# Mutations in a minibinder against a Nonomuraea soli anti-sigma regulatory factor

An exposed β-strand poses a double chemical problem: a partner must satisfy its backbone hydrogen bonds while fitting the mixture of nonpolar and charged side chains around it. The site considered here is such a strand, with its neighboring helices and loops, on the anti-sigma regulatory factor (Ser/Thr protein kinase) of Nonomuraea soli. Every structure is computed, and every effect is inferred from a modelled interface rather than measured.

Target sequence: MQDTGLLQPSGPAGEAVARFTLARLSSVRAFAADSARSFGMKASALPDVLIAINEIVTNAVTHGQEPAQVRMWREADDLVVEVHDGGRWTDAAQLSDRPPDLPADTSPGGRGLWIARAVADLVMVGTGDTGTRVTLRFTLA

Starting design, a 79-residue minibinder: RRRRVLIIFIPLEDNPSEIWIVWARYDDDDDLENLENLVSSSSSSSAVAAAARALFREERGSRRRRIGGYRVYVVVVDV

Co-folded model of the target and the binder:
């Protein structure tokens, strides 16, 4: 397999970036672990943070549209993780047609974000014509 | 006493065309300003960032608002 771009971190100074497909999930998980450590994530928090990151990278290539990209960087005392794929999150599109309904709409679709919502301080999902972006924010403090 | 908020930004027109869903945790009222900053700084959309800043400055009203080209729904789910 020719995958030179997916195993080489790239991006602006202070940012770790990798592109990936389903076949390379184990490599991107290792990349995320190394990057989170290098940005200062404490060993005690790392297991839960990595499970959350694994949830969103897996979703991008199993329920989204590969190839996907993960970006990780530090902002002050926060680790920020963004995963982008080319797919639309069709469950979110249903919200355009009706007002949200509690508690069903507090977990749209109910899939793929359970751990991220439990662990991260912020979960943002943007979805539309340019694909789906999921952003997680974790305190490093 | 952690609180969670769900915010949904639905575009009123096809430009912007993206739907944004935000789940956030905060501990108290001092964290509302921090939440505004977190949502604004974490958005890759300048329109969403502007709508978030406007949302957090407005007085309380209905759970459904029109802000910055979006229909915005706010749900507080834990107390």
């Amino acid at each position: 397999m020719q995958d030179t771009g997916l195993l080489q971190p790239s991006g602006p100074a202070g940012e770790a970036v990798a592109r990936f497909t389903l076949a390379r999930l184990s490599s991107v998980r290792a990349f995320a672990a190394d990057s989170a450590r290098s940005f200062g994530m404490k060993a005690s928090a790392l297991p839960d943070v990595l499970i959350a990151i694994n949830e969103i990278v897996t979703n991008a290539v199993t329920h989204g549209q590969e190839p996907a990209q993960v970006r990780m960087w530090r902002e002050a005392d926060d680790l920020v993780v963004e995963v982008h794929d080319g797919g639309r999150w069709t469950d979110a599109a249903q919200l355009s047609d009706r007002p949200p309904d509690l508690p069903a709409d507090t977990s749209p679709g109910g899939r793929g974000l359970w751990i991220a919502r439990a662990v991260a301080d912020l979960v943002m999902v943007g979805t539309g014509d340019t694909g789906t972006r999921v952003t997680l924010r974790f305190t490093l403090a | 006493r952690r609180r969670r908020v769900l915010i949904i930004f639905i575009p009123l027109e096809d430009n912007p065309s993206e739907i944004w869903i935000v789940w956030a945790r905060y501990d108290d009222d001092d964290d509302l300003e921090n939440l505004e900053n977190l949502v604004s700084s974490s958005s890759s959309s300048s329109a969403v960032a502007a709508a978030a800043r406007a949302l957090f400055r407005e007085e309380r009203g209905s759970r459904r608002r029109r802000i910055g080209g979006y229909r915005v729904y706010v749900v507080v789910v834990d107390v």

In the starting design, the binder's second strand pairs with the target backbone, joining binder Ile19, Ile21, Trp23 and Arg25 to target Thr127, Val125, Val123 and Asp121, respectively. The binder's first and fourth strands meet the target region from Leu95 to Thr106, and its first helix lies against target Arg137. Each step applies one binder mutation to the current lead, the best design so far.

## Step 1: V22L

Predicted binding moves downward after V22L. Binder Val22, in the pairing strand, rests against target Met124. Leucine keeps that contact and also reaches target Leu122, while the binder's fourth strand shifts along the neighboring target loop. The β-branched valine may suit the strand better than the longer leucine. Val22 stays.

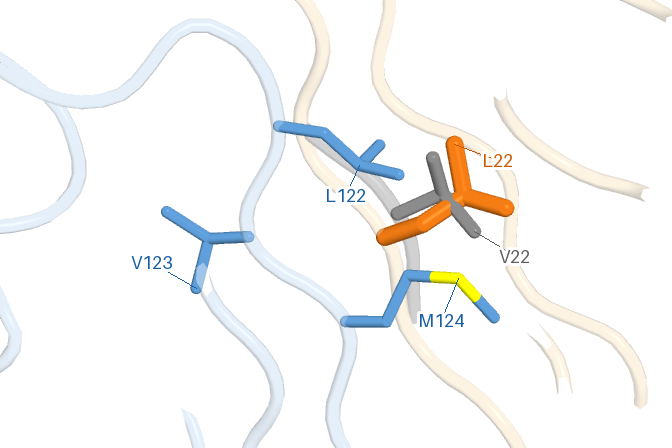
Close-up of V22L with target Leu122, Val123 and Met124, showing the old side chain in gray, the new one in orange and target residues in blue. The close-ups each come from a single predicted structure, whose polar contacts are dashed; the text follows the consensus of the predictions, so the two can differ.

## Step 2: S17G

S17G is predicted to be a neutral change. Binder Ser17, in the loop before the pairing strand, only grazes target Thr127, Gly128 and Asp129, and glycine makes no lasting contact. The serine side chain seems to contribute little here. The current lead is unchanged.

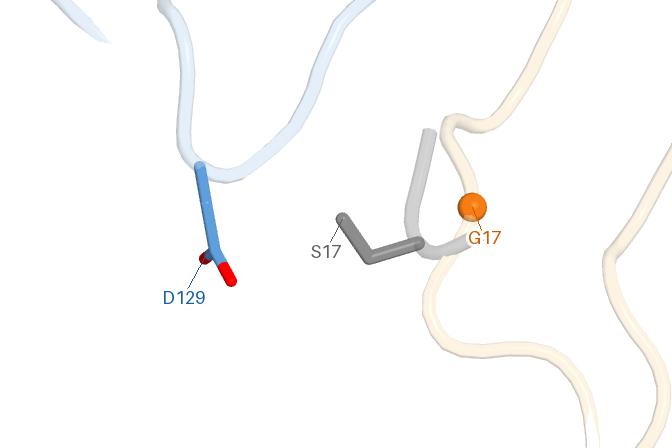
Close-up of S17G with target Asp129.

## Step 3: S40V

The S40V variant is expected to bind more strongly. Neither serine nor valine at this position in the binder's first helix holds a contact with the target. Elsewhere, binder Val22 gains target Leu122 and binder Val77 loses target Thr106. The benefit is presumably indirect, perhaps through the binder's internal packing. This variant becomes the current lead.

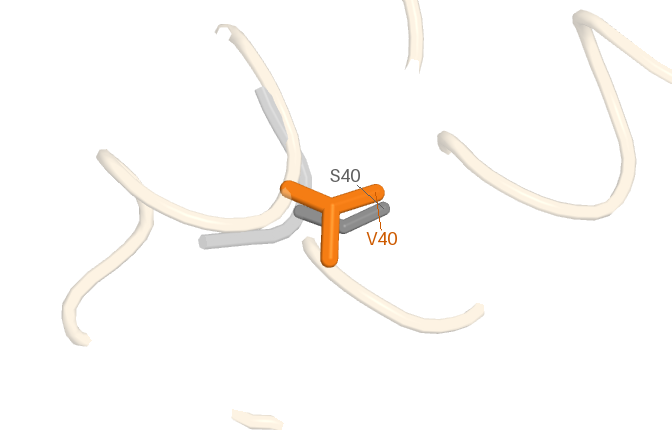
Close-up of S40V, with no target residue near enough to be drawn.

## Step 4: Y26I

For Y26I, the prediction is essentially no difference. Binder position 26 lies just past the paired stretch of the second strand, and neither residue engages the target. Binder Val39 picks up target Met124 while binder Val22 releases target Leu122, possibly an even exchange. Tyr26 is retained.

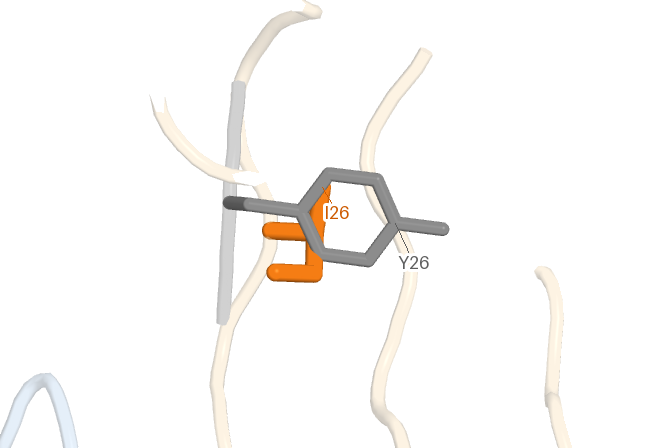
Close-up of Y26I, with no target residue in range.

## Step 5: A50R

A50R is neutral for modelled binding. Neither alanine nor arginine at this position in the binder's second helix settles against the target, so the added charge has no partner there. Binder Val75 loses target Leu102 at no evident cost. The mutation is not kept.

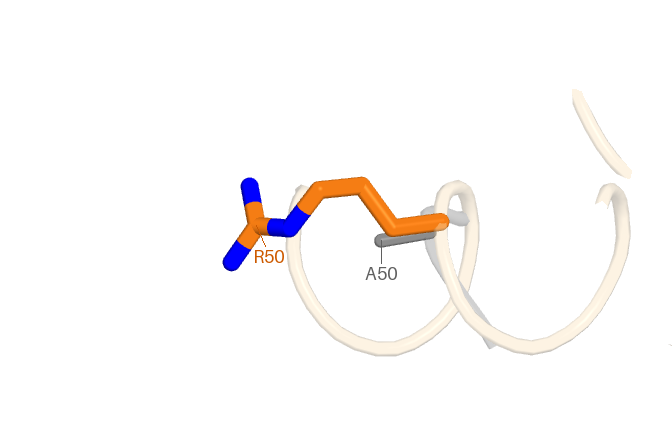
Close-up of A50R, with no target residue close enough to show.

## Step 6: S17D

The predicted outcome of S17D is little or no change in affinity. In the current lead, binder Ser17 hydrogen-bonds to target Asp129. Aspartate forms a salt bridge with target Arg88 and a hydrogen bond to the Asp129 backbone, but also sits near the negative charge of Asp129. Attraction and repulsion may cancel. Ser17 stays.

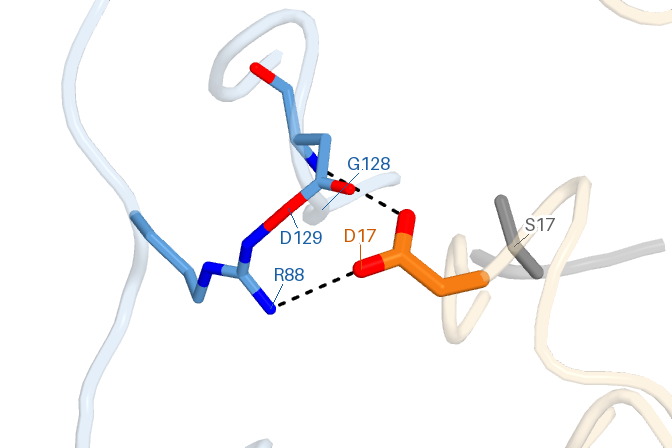
Close-up of S17D with target Arg88, Gly128 and Asp129.

## Step 7: A24G

According to the model, binding rises after A24G. Both residues at binder position 24 merely brush target Asp121 and Leu122, but the surrounding interface rearranges. Binder Ser17 gains a backbone hydrogen bond with target Asp129, binder Ile21 reaches target Leu95, and binder Leu6 reaches target Ala104. Meanwhile, binder Arg25 loses its backbone pairing with target Asp121, and binder Val22 leaves target Leu122. Glycine's flexibility may let the strand seat differently. A24G joins S40V in the current lead.

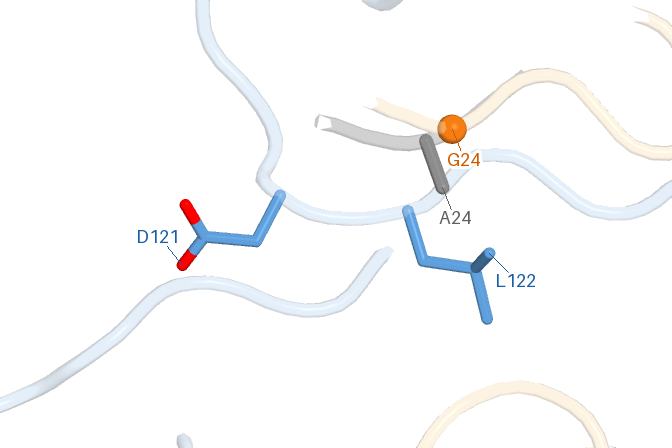
Close-up of A24G with target Asp121 and Leu122.

## Step 8: I19E

I19E is predicted to give a much worse binder. Glutamate preserves the backbone hydrogen bond from binder position 19 to target Thr127. However, binder Ile10 loses target Leu95, and binder Ser17 loses its backbone bond to target Asp129. A carboxylate probably fits poorly beside the small nonpolar side chains of target Ala92 and Ala93. Ile19 is retained.

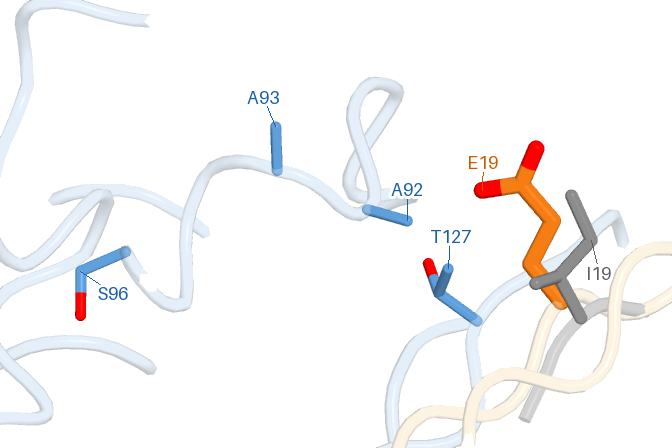
Close-up of I19E with target Ala92, Ala93, Ser96 and Thr127.

## Step 9: V22L

Made on the lead carrying S40V and A24G, the V22L variant is expected to bind far less strongly. Leucine, like valine, contacts target Met124 and this time adds no other partner. Binder Arg25 regains its backbone bond to target Asp121, but binder Ser17 and Arg63 lose theirs to the backbones of target Asp129 and Pro100. As in step 1, the longer side chain may disturb how the sheet sits. Val22 stays.

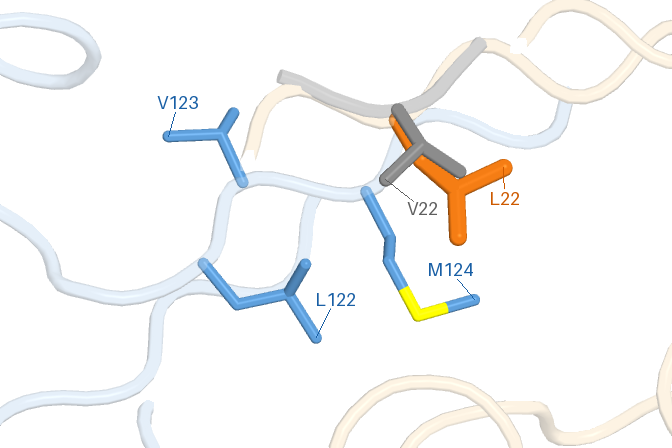
Close-up of V22L with target Leu122, Val123 and Met124.

## Step 10: L38A

For L38A, the prediction is better binding. Leu38, in the binder's first helix, touches target Leu122 and Arg137. Alanine keeps only Arg137, while neighboring binder Val39 gains target Met124. Removing bulk may allow the helix to settle more comfortably on the target sheet. L38A is carried forward in the current lead.

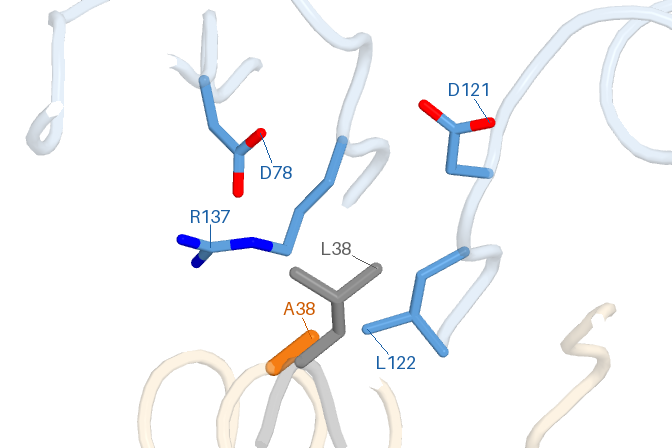
Close-up of L38A with target Asp78, Asp121, Leu122 and Arg137.

## Step 11: I19E

On the lead that now includes L38A, I19E is unfavorable for predicted binding. Binder Ile19 lies against target Ala92, whereas glutamate meets Ala93; both keep the backbone bond to target Thr127. Hydrogen bonds appear elsewhere, but binder Ile21 loses target Trp89 and binder Ser17 again loses its backbone bond to target Asp129. Both I19E steps suggest a preference for a nonpolar side chain, and Ile19 remains.

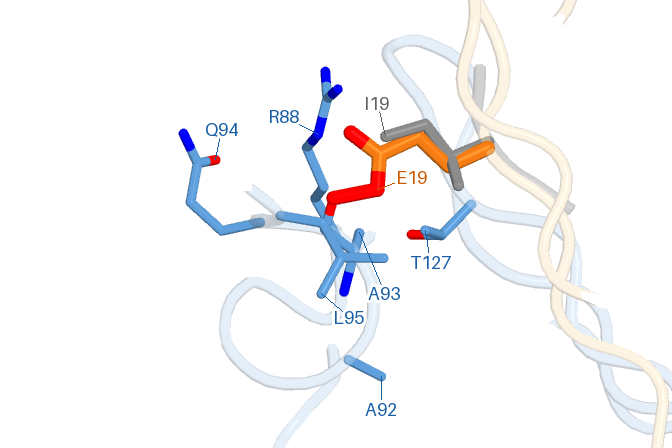
Close-up of I19E with target Arg88, Ala92, Ala93, Leu95 and Thr127.

## Step 12: I21F

The predicted outcome of I21F is a loss of affinity. Binder Ile21 fits against target Trp89 and Leu95 while its backbone pairs with Val125. Phenylalanine keeps these interactions and adds contacts with target Ala92 and Val125. However, binder Ile8 and Ile10 lose target Leu95, and binder Leu6 loses target Pro108. The ring may enlarge its own footprint at the expense of the first strand. Ile21 is retained.

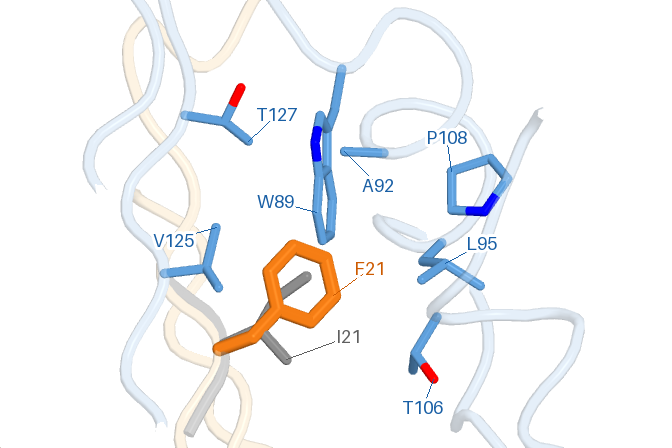
Close-up of I21F with target Trp89, Ala92, Leu95, Pro108 and Val125.

## Step 13: V79E

Modelled binding moves neither up nor down after V79E. The binder's C-terminal residue stays clear of the target as either valine or glutamate, which probably explains its tolerance of charge. Binder Arg25 trades close contact with target Asp121 for a hydrogen bond to the backbone of target Ala120. The current lead stands.

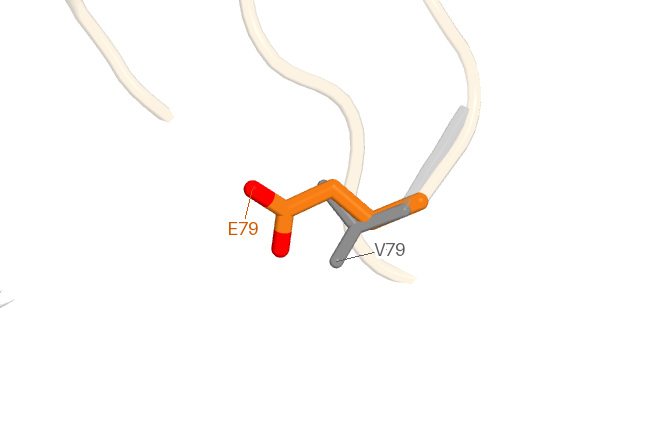
Close-up of V79E, with no target residue near enough to appear.

## Step 14: S43Y

S43Y is predicted to make a substantially worse binder. Ser43, in the loop after the binder's first helix, only skims target Met124. Tyrosine presses against that methionine, and binder Trp20 loses both Met124 and target Val125. The new ring appears to compete for surface that tryptophan already covers. Ser43 stays.

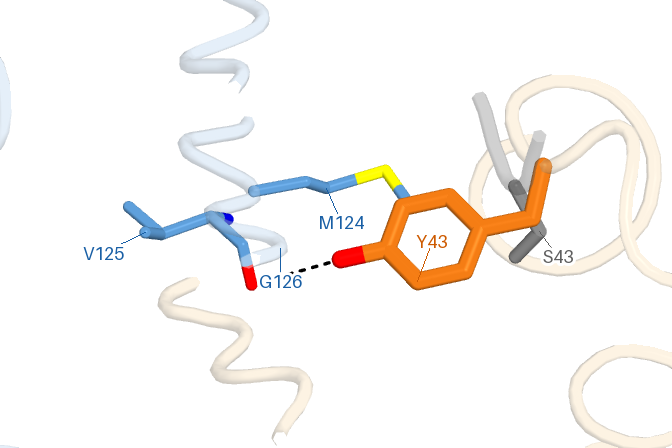
Close-up of S43Y with target Met124, Val125 and Gly126.

## Step 15: S17V

The S17V variant is expected to bind much less strongly. Binder Ser17 makes a backbone hydrogen bond with target Asp129, whereas valine loses it and lies only loosely near target Arg88 and the Thr127–Asp129 stretch. Binder Ile21 and Trp23 also lose target Leu95 and Trp89, respectively. Since glycine and aspartate are tolerated on earlier leads, this loop may favor turn-forming residues over a branched, nonpolar one. Ser17 is retained.

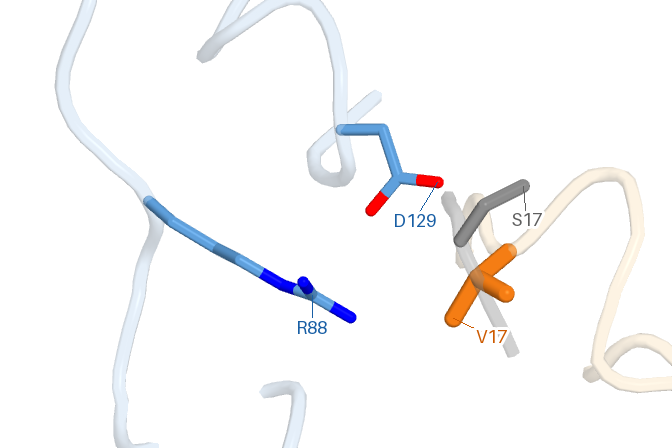
Close-up of S17V with target Arg88 and Asp129.

## Step 16: W20L

For W20L, the prediction is far worse binding. Binder Trp20 spreads across target Met124, Val125 and Gly126, while leucine only grazes the latter two. Binder Leu6, Ile8 and Ser17 also lose contacts. Because glycine has no side chain, the target offers a flat patch here that a broad ring probably covers better than leucine can. Trp20 stays.

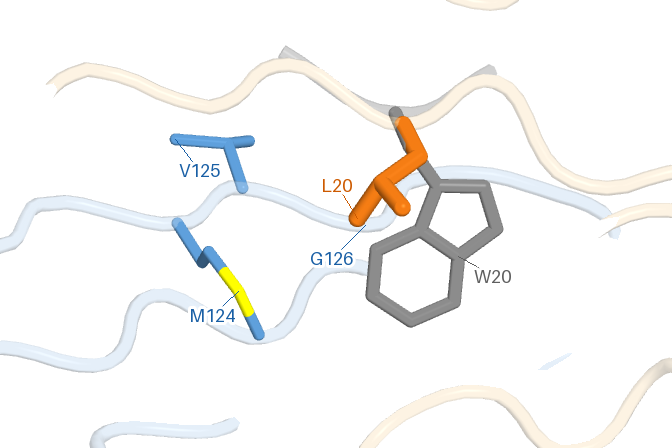
Close-up of W20L with target Met124, Val125 and Gly126.

## Step 17: A38I

A38I is strongly unfavorable for predicted binding. Binder Ala38 contacts target Arg137, and isoleucine additionally reaches target Leu122, as the original leucine does. Binder Leu6 loses target Pro108, and binder Arg25 loosens against target Asp121. Alanine outperforms both larger residues, suggesting that space is limited; β-branching may also strain the helix. Ala38 remains.

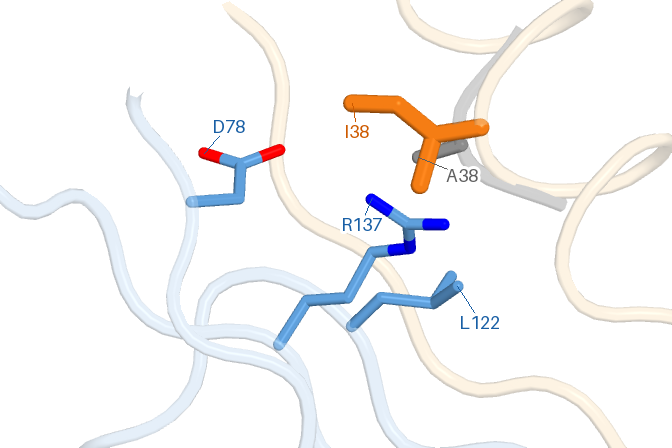
Close-up of A38I with target Asp78, Leu122 and Arg137.

## Step 18: W20I

The predicted outcome of W20I is reduced affinity. Isoleucine keeps target Met124 but gives up the contacts of binder Trp20 with target Val125 and Gly126. Binder Ser17 loses its backbone bond to target Asp129, and binder Ile21 loses target Leu95. Retaining Met124 may explain why the penalty is milder than with leucine, although neither replaces the indole. Trp20 is retained.

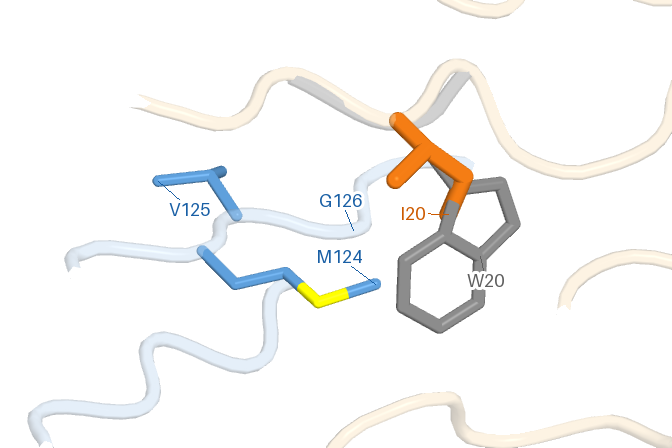
Close-up of W20I with target Met124, Val125 and Gly126.

## The final design

The best design carries A24G, L38A and S40V. It is predicted to bind far better than the starting design, and its interface is modelled with confidence.

Final sequence: RRRRVLIIFIPLEDNPSEIWIVWGRYDDDDDLENLENAVVSSSSSSAVAAAARALFREERGSRRRRIGGYRVYVVVVDV

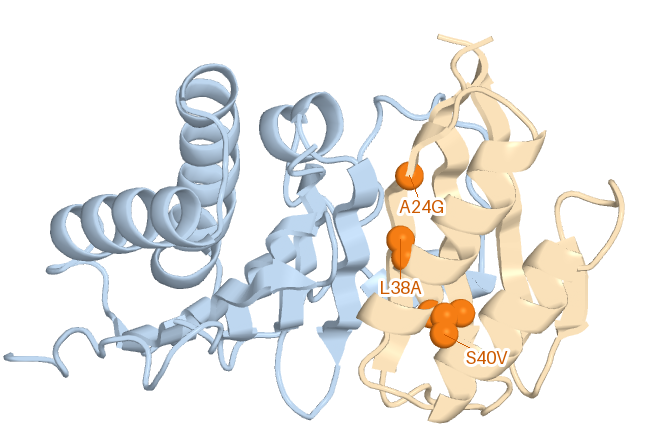
The whole final complex, with the target in pale blue, the binder in pale orange and side chains that differ from the start as orange spheres.

## What the predictions favor at this site

The predictions favor a binder strand that pairs with target Val123, Val125 and Thr127, extended by a backbone bond from binder Ser17 to target Asp129. Along that strand, they prefer nonpolar Ile19 beside target Ala92, the broad ring of Trp20 over target Met124–Gly126, aliphatic Ile21 against target Trp89 and Leu95, and compact Val22 on target Met124.

Other contacts support the modelled interface, although their side chains are not varied here. Binder Trp23 lies among target Trp89, Pro108, Leu113, Arg117 and Val123. Binder Leu6, Ile8, Ile10 and Tyr73 cover the target surface formed by Leu95, Pro99 and Pro100. Binder Arg25 and Arg63 form salt bridges with target Asp121 and Asp101, and binder Ser42 hydrogen-bonds to target Arg137.

At the margins, the predictions favor small residues at binder positions 24, 38 and 43, and valine at 40, apparently for an indirect reason. The substitutions tried at 26, 50 and 79 make little difference. The changes to avoid are valine at 17, glutamate at 19, a smaller aliphatic residue at 20, and added bulk at 21, 22, 38 or 43, where any extra contact tends to cost others nearby.